# Side-chain swaps in a minibinder against hemolysin XhlA

The target is hemolysin XhlA from Enterobacteriaceae.

Target sequence: MSSRRSQSSYDEYALDSRVARMESDISYIKRDITELKSDIKEVRDDIDKIRTTDFRIMFGALITTALGLAGLMARGFHWF

Starting binder sequence: SEAGAKANLGEAGDNAAVVEATSDDPKELIAAHQSVLTAEKDYAEATDDPKLKKILEKLAKIEQKVVNLHKVALKMLEEEKEKEKEKENHN

A model of the two together, with the target as the first chain:
């Protein structure tokens, strides 16, 4: 009779609180990812200005950083 | 030496790309990216070119952010495993 309200409501409330915390954590991570994407674009523009063999090593390092970010986003779908 | 630091960054980058393609283990990904970060810092210290040094310092900053994000992901995965372990061990 009251079982649904006393048990079910508590479970829904607890689930809603956990979802709200997870959404907050994900929102924080998304902001950090957005800033990181912007930083990567800025460094790419800086690297484009150099005209030495160092360009290829630097661009390779930048691509590796971008792969790390992209991989985190793809794997994070399964981890979170 | 600058030439040695440059070669180390190339090797660390190549290794991290291989780890990214072959591993889903956050500990392996952190280690690979940490090696890139260290190599970037070493190269920045070794070079006399101020433009190159500035770019390497920026690269190190963004790689550090990637390392930090992977560490957050690892911590969240470890907390989830601990919760699963506690549920399995209780009546």
């Amino acid at each position: 009779m009251s079982s649904r309200r006393s048990q079910s409501s508590y479970d829904e409330y607890a689930l809603d609180s956990r979802v709200a915390r997870m959404e907050s954590d994900i929102s924080y991570i998304k902001r950090d990812i957005t800033e990181l994407k912007s930083d990567i674009k800025e460094v790419r523009d800086d690297i484009d200005k150099i005209r030495t063999t160092d360009f290829r090593i630097m661009f390779g390092a930048l691509i590796t950083t971008a792969l790390g970010l992209a991989g985190l986003m793809a794997r994070g779908f399964h981890w979170f | 030496s600058e030439a040695g630091a440059k070669a180390n960054l190339g090797e660390a980058g190549d290794n991290a790309a291989v780890v990214e393609a072959t591993s889903d283990d956050p500990k392996e990904l952190i280690a690979a990216h940490q090696s890139v970060l260290t190599a970037e810092k070493d190269y920045a210290e070794a070079t006399d070119d101020p433009k190159l040094k500035k770019i390497l310092e920026k690269l190190a900053k963004i790689e550090q952010k990637v390392v930090n994000l992977h560490k957050v992901a690892l911590k969240m995965l470890e907390e989830e495993k601990e919760k699963e372990k506690e549920k399995e061990n209780h009546n």

All structures and binding outcomes described here come from computation, not from measurement.

## Lys6→Glu, Glu20→Arg and Leu59→Glu

These three swaps together are predicted to be harmful, and the starting binder remains the incumbent. Originally, binder Lys6 and Glu20 form salt bridges with target Asp54 and Arg75, while binder Leu59 rests against target Val43, Met58 and Leu62. The new design cannot be placed reliably on the target. Reversing two paired charges and putting a carboxylate in a nonpolar patch could each contribute.

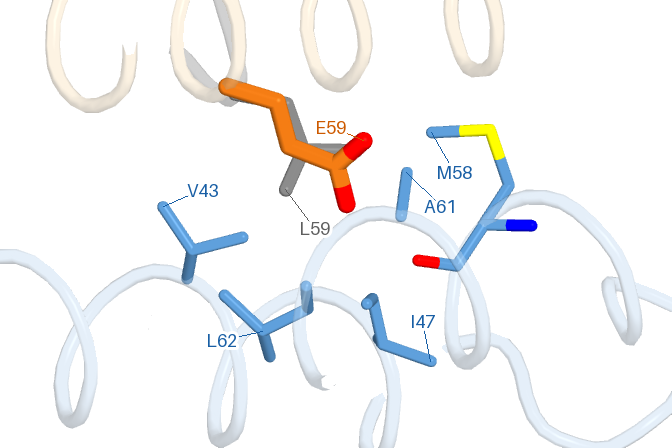
Leu59→Glu near target Val43, Met58 and Leu62, with the old side chain gray, the new one orange and target residues blue. Only one of the repeated predictions is pictured each time, with dashes for its possible hydrogen bonds; the discussion ignores those that don't recur across predictions.

## Ile62→Met and Lys83→Met

Predicted affinity increases greatly with the two methionines, making this design the incumbent. Binder Met62 keeps isoleucine's partners, target Leu36, Asp39, Ile40, Val43 and Thr65. Binder Lys83 has no lasting contact, whereas Met83 reaches target Leu15 and Arg18, and nearby binder Glu80 gains target Met22 and Trp79. A nonpolar side chain may anchor this end of helix 3, although neither swap is tested alone.

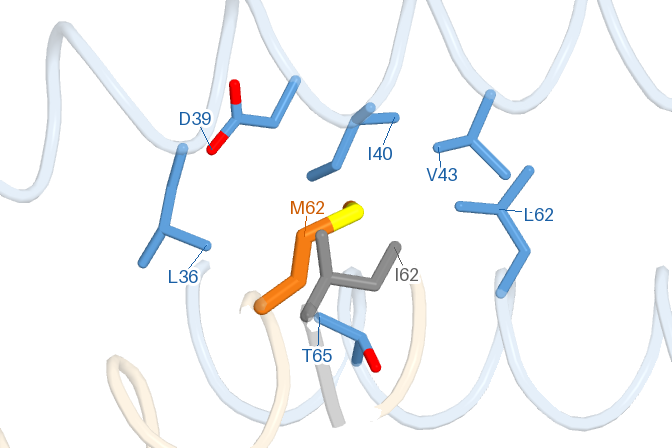
Ile62→Met among target Leu36, Asp39, Ile40, Val43 and Thr65.

## Leu69→Phe, Glu79→Asp and Glu86→Gln

This combination is predicted to be neutral and is not kept. Binder Phe69 retains leucine's contacts and adds target Ile33 and Leu69. However, the shorter binder Asp79 loses salt bridges to target Arg18 and Arg21, and uncharged Gln86 loses its bridge to Arg18. Extra packing may offset the lost charge pairs.

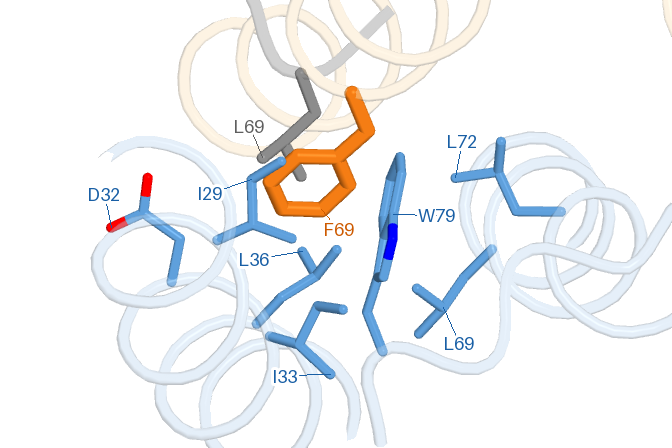
Leu69→Phe beside target Ile29, Asp32, Ile33, Leu69 and Leu72.

## His70→Ile and Glu79→Gln

With Ile70 and Gln79, the design is expected to be a much weaker binder, so the incumbent stays. Binder His70 lies against target Gly68 and Leu72 and hydrogen-bonds to Arg75; isoleucine only grazes Leu72. Binder Gln79 gives up the bridges to target Arg18 and Arg21. Both swaps remove polar interactions, and either could account for the drop.

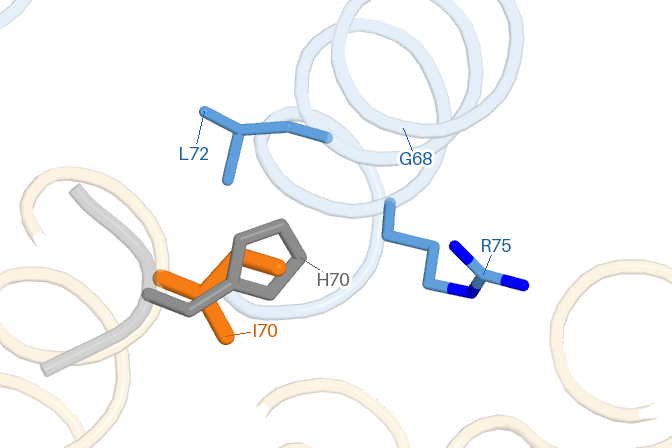
His70→Ile with target Gly68, Leu72 and Arg75.

## Glu79→Arg and Glu86→Arg

The double arginine design ranks lower and is set aside. Both binder glutamates pair with target Arg18, and Glu79 also with Arg21. Afterward, binder Arg79 brings its positive charge close to target Arg21, while Arg86 finds no steady partner. This basic patch appears to prefer acidic neighbors.

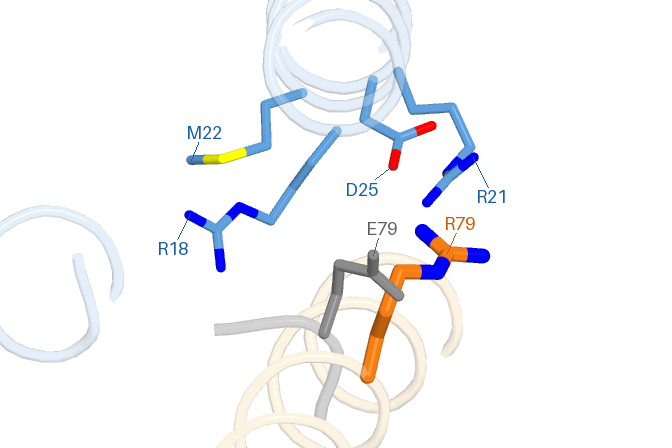
Glu79→Arg near target Arg18, Arg21, Met22 and Asp25.

## Met62→Ile, Glu63→Gln and His90→Asn

Predicted affinity decreases with these swaps, and none is carried forward. Binder Ile62 meets the same residues as methionine, Gln63 preserves the hydrogen bond to target Thr65, and Asn90 loses only faint contacts with target Gln7 and Asp11. These local changes do not explain the result, though elsewhere binder His70 loses its hydrogen bond to target Arg75.

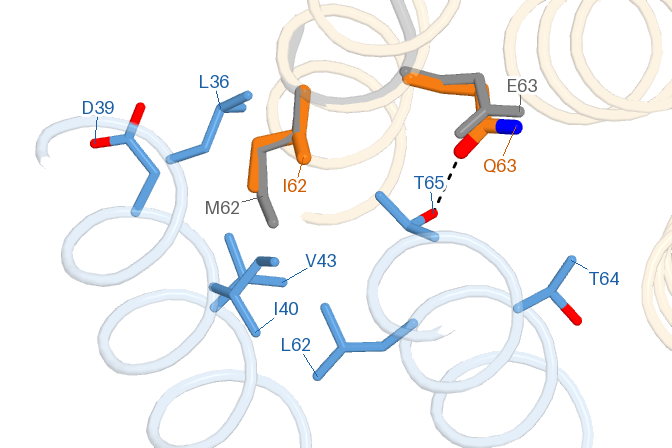
Met62→Ile and Glu63→Gln beside target Leu36, Ile40, Val43 and Thr65.

## Glu63→Tyr and His90→Phe

This aromatic pair is predicted to be strongly deleterious, leaving the incumbent in place. Binder Glu63 hydrogen-bonds to target Thr65, while binder His90 scarcely reaches the target. No dependable complex emerges after the swaps. A bulky ring may fit poorly at position 63, but that remains an inference.

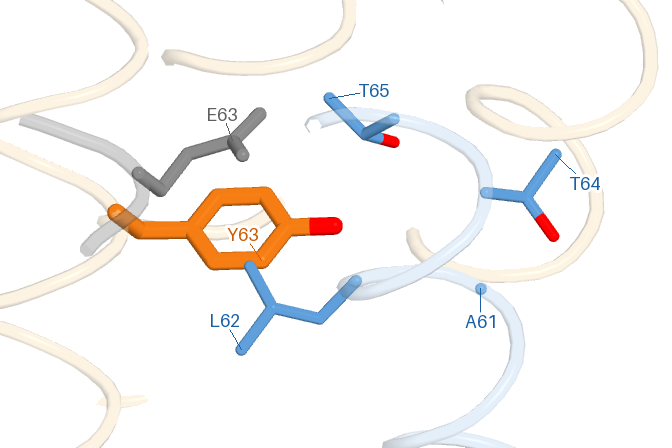
Glu63→Tyr with target Ala61, Leu62, Thr64 and Thr65.

## Gly13→Met and Tyr43→Phe

The design carrying Met13 and Phe43 ranks higher and becomes the incumbent. On binder helix 1, Gly13 only brushes target Thr64, but methionine covers target Gly60 and Ala61, whose small size plausibly leaves room for it. On binder helix 2, Phe43 keeps tyrosine's contact with target Met58 and adds Ile57. Either swap may help by extending nonpolar packing.

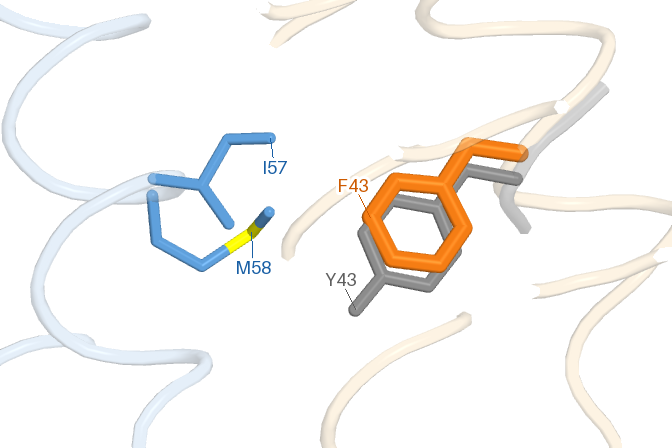
Tyr43→Phe beside target Ile57 and Met58.

## Glu63→Ser and Met83→Lys

A much weaker binder is expected from these two swaps, and both are discarded. Binder Ser63 hardly reaches target Thr65 and loses glutamate's hydrogen bond. Binder Met83 contacts target Leu15, Arg18 and Met22, whereas lysine retains only the similarly charged Arg18. The lost bond and the lost hydrophobic contacts may both matter.

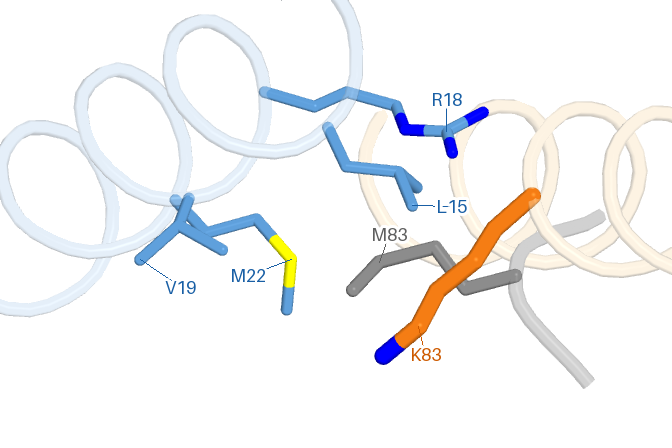
Met83→Lys near target Leu15, Arg18, Val19 and Met22.

## His70→Tyr, Val72→Ile and Met83→Lys

Together these swaps are predicted to be harmful, so the incumbent stands. Binder Tyr70 keeps histidine's partners, adding target Trp79 and hydrogen bonds to the backbone of target Gly68 and Leu72. Binder Ile72 touches the same residues as valine. Binder Lys83 loses target Leu15 and Met22 again, making it a plausible, though unproven, cause.

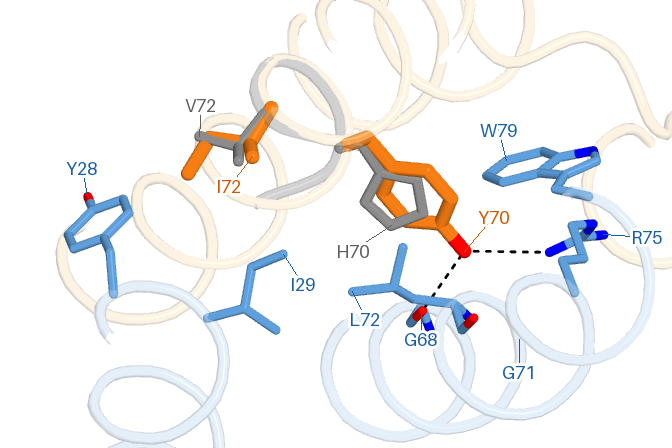
His70→Tyr and Val72→Ile with target Tyr28, Ile29, Gly68, Leu72, Arg75 and Trp79.

## Glu40→Val and Leu56→Tyr

Predicted affinity decreases sharply with Val40 and Tyr56, and neither is kept. Binder position 40 only skims target Ala61 before and after. Binder Tyr56 keeps leucine's contact with target Met58 and adds Ile57, while binder Phe43 and Ile55 lose target Met58 and Ile47, respectively. The larger ring may crowd its neighbors.

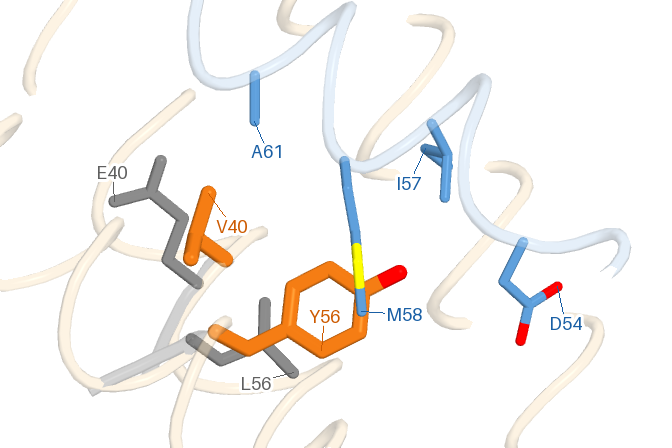
Leu56→Tyr and Glu40→Val near target Asp54, Ile57, Met58 and Ala61.

## Leu59→Val and Val72→Lys

This pair ranks far lower than the incumbent and is dropped. Binder Leu59 spans target Val43, Ala61 and Leu62, but the shorter valine reaches only Met58 and Ala61. Binder Lys72 gains a salt bridge to target Asp32 while surrendering packing against Asp25 and Tyr28. The new charge pair apparently cannot repay the lost packing.

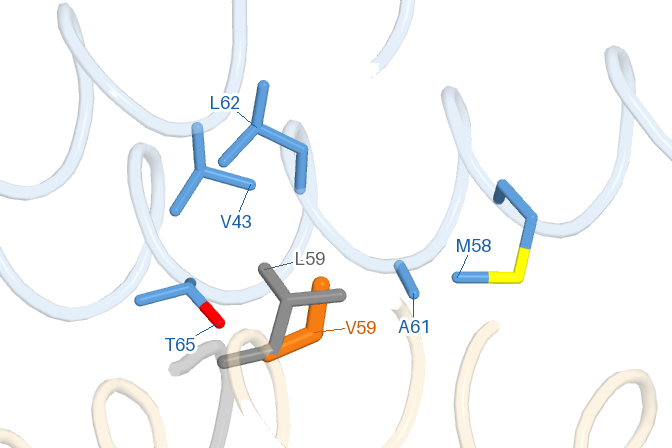
Leu59→Val among target Val43, Met58, Ala61 and Leu62.

## Ala73→Arg and Met83→Gln

Introducing Arg73 and Gln83 is predicted to be very harmful, and the incumbent is unchanged. Binder Ala73 sits against target Trp79; arginine instead lies along target Leu72, Arg75 and Gly76. Binder Gln83 reduces methionine's packing to a glancing contact with target Arg18. Both swaps put polar groups where nonpolar ones seem better suited.

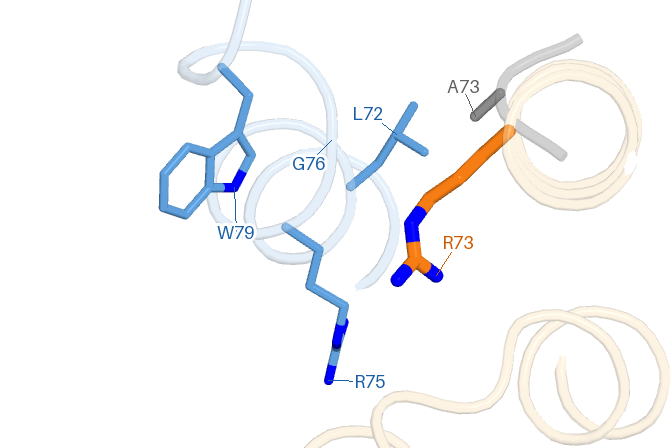
Ala73→Arg beside target Leu72, Arg75, Gly76 and Trp79.

## Leu52→Lys, Val72→Ile and Ala73→Ile

These swaps are jointly predicted to be beneficial, and all three pass into the new incumbent. Binder Lys52 preserves leucine's packing against target Asp54 and Met58 and adds a salt bridge to Asp54. Binder Ile72 keeps target Asp25, Tyr28 and Ile29, while binder Ile73 retains target Trp79 and gains Leu72. Charge pairing and fuller packing may share the credit.

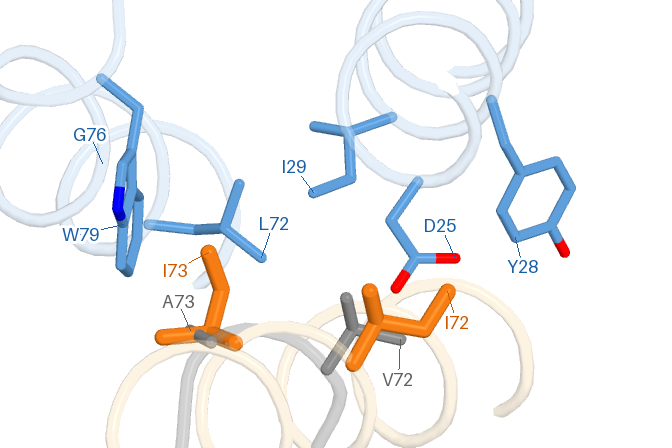
Val72→Ile and Ala73→Ile with target Asp25, Tyr28, Ile29, Leu72 and Trp79.

## Leu59→Gln and Glu80→His

The design with Gln59 and His80 ranks about level with the incumbent and does not replace it. Binder Gln59 keeps target Val43 and trades leucine's other packing for a hydrogen bond to the backbone of target Met58. Binder His80 leaves glutamate's partners, target Met22 and Trp79, for Phe80. New contacts from binder Asp24, Pro26 and Leu29 to target Trp79 may compensate.

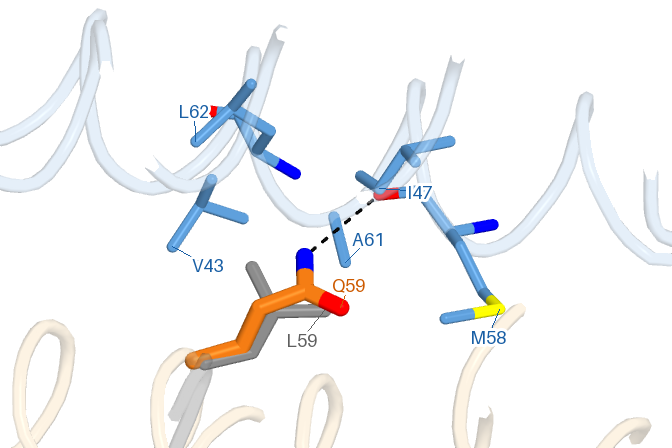
Leu59→Gln among target Val43, Ile47, Met58, Ala61 and Leu62.

## Lys51→Leu and Glu63→Phe

Leu51 with Phe63 is expected to give a far weaker binder, so neither is adopted. Binder Leu51 loosens lysine's contact with target Ile50. Binder Phe63 lies against target Thr64 and Thr65 but cannot make glutamate's hydrogen bond. Binder Glu20, Ser23 and Asp24 also lose polar links to target Arg75, suggesting a wider disturbance.

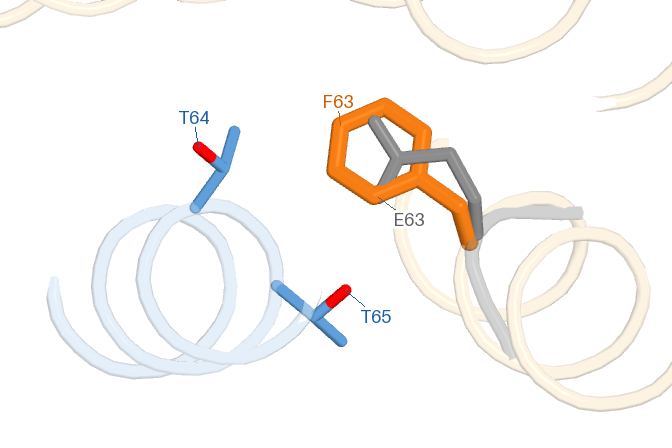
Glu63→Phe beside target Thr64 and Thr65.

## The resulting design and what the target wants

The best design combines Gly13→Met, Tyr43→Phe, Leu52→Lys, Ile62→Met, Val72→Ile, Ala73→Ile and Lys83→Met. It ranks far higher than the start, and its interface is predicted with confidence.

Final binder sequence: SEAGAKANLGEAMDNAAVVEATSDDPKELIAAHQSVLTAEKDFAEATDDPKKKKILEKLAKMEQKVVNLHKIILKMLEEEKEMEKEKENHN

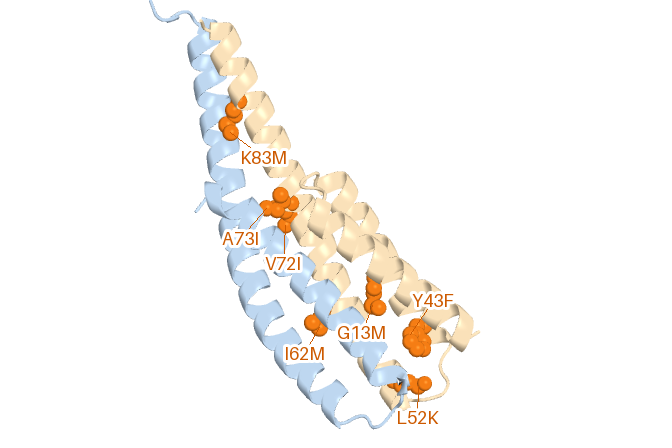
The final complex, with the target pale blue, the binder pale orange and side chains that differ from the start as orange spheres.

The predictions favor an interface carried mainly by binder helix 3, with nonpolar side chains at positions 56, 59, 62, 69, 72 and 73, supported by Met13 from helix 1. They also favor Met83: every design replacing it ranks lower, although it has no steady contact in the final complex.

Around this core, the predictions favor complementary charges: binder Lys6 and Lys52 at target Asp54, binder Glu20 at target Arg75, and binder Glu79 and Glu86 at the target's Arg18 and Arg21 patch. Glutamate is preferred at binder position 63, opposite target Thr65, since designs with glutamine, serine, tyrosine or phenylalanine there all rank lower.

Because swaps always come in groups, each preference is an inference. With that caution, the predictions argue against reversed charges, aromatic rings at binder positions 56 and 63, basic residues at 72 and 73, and glutamate or valine at 59, where glutamine appears tolerated.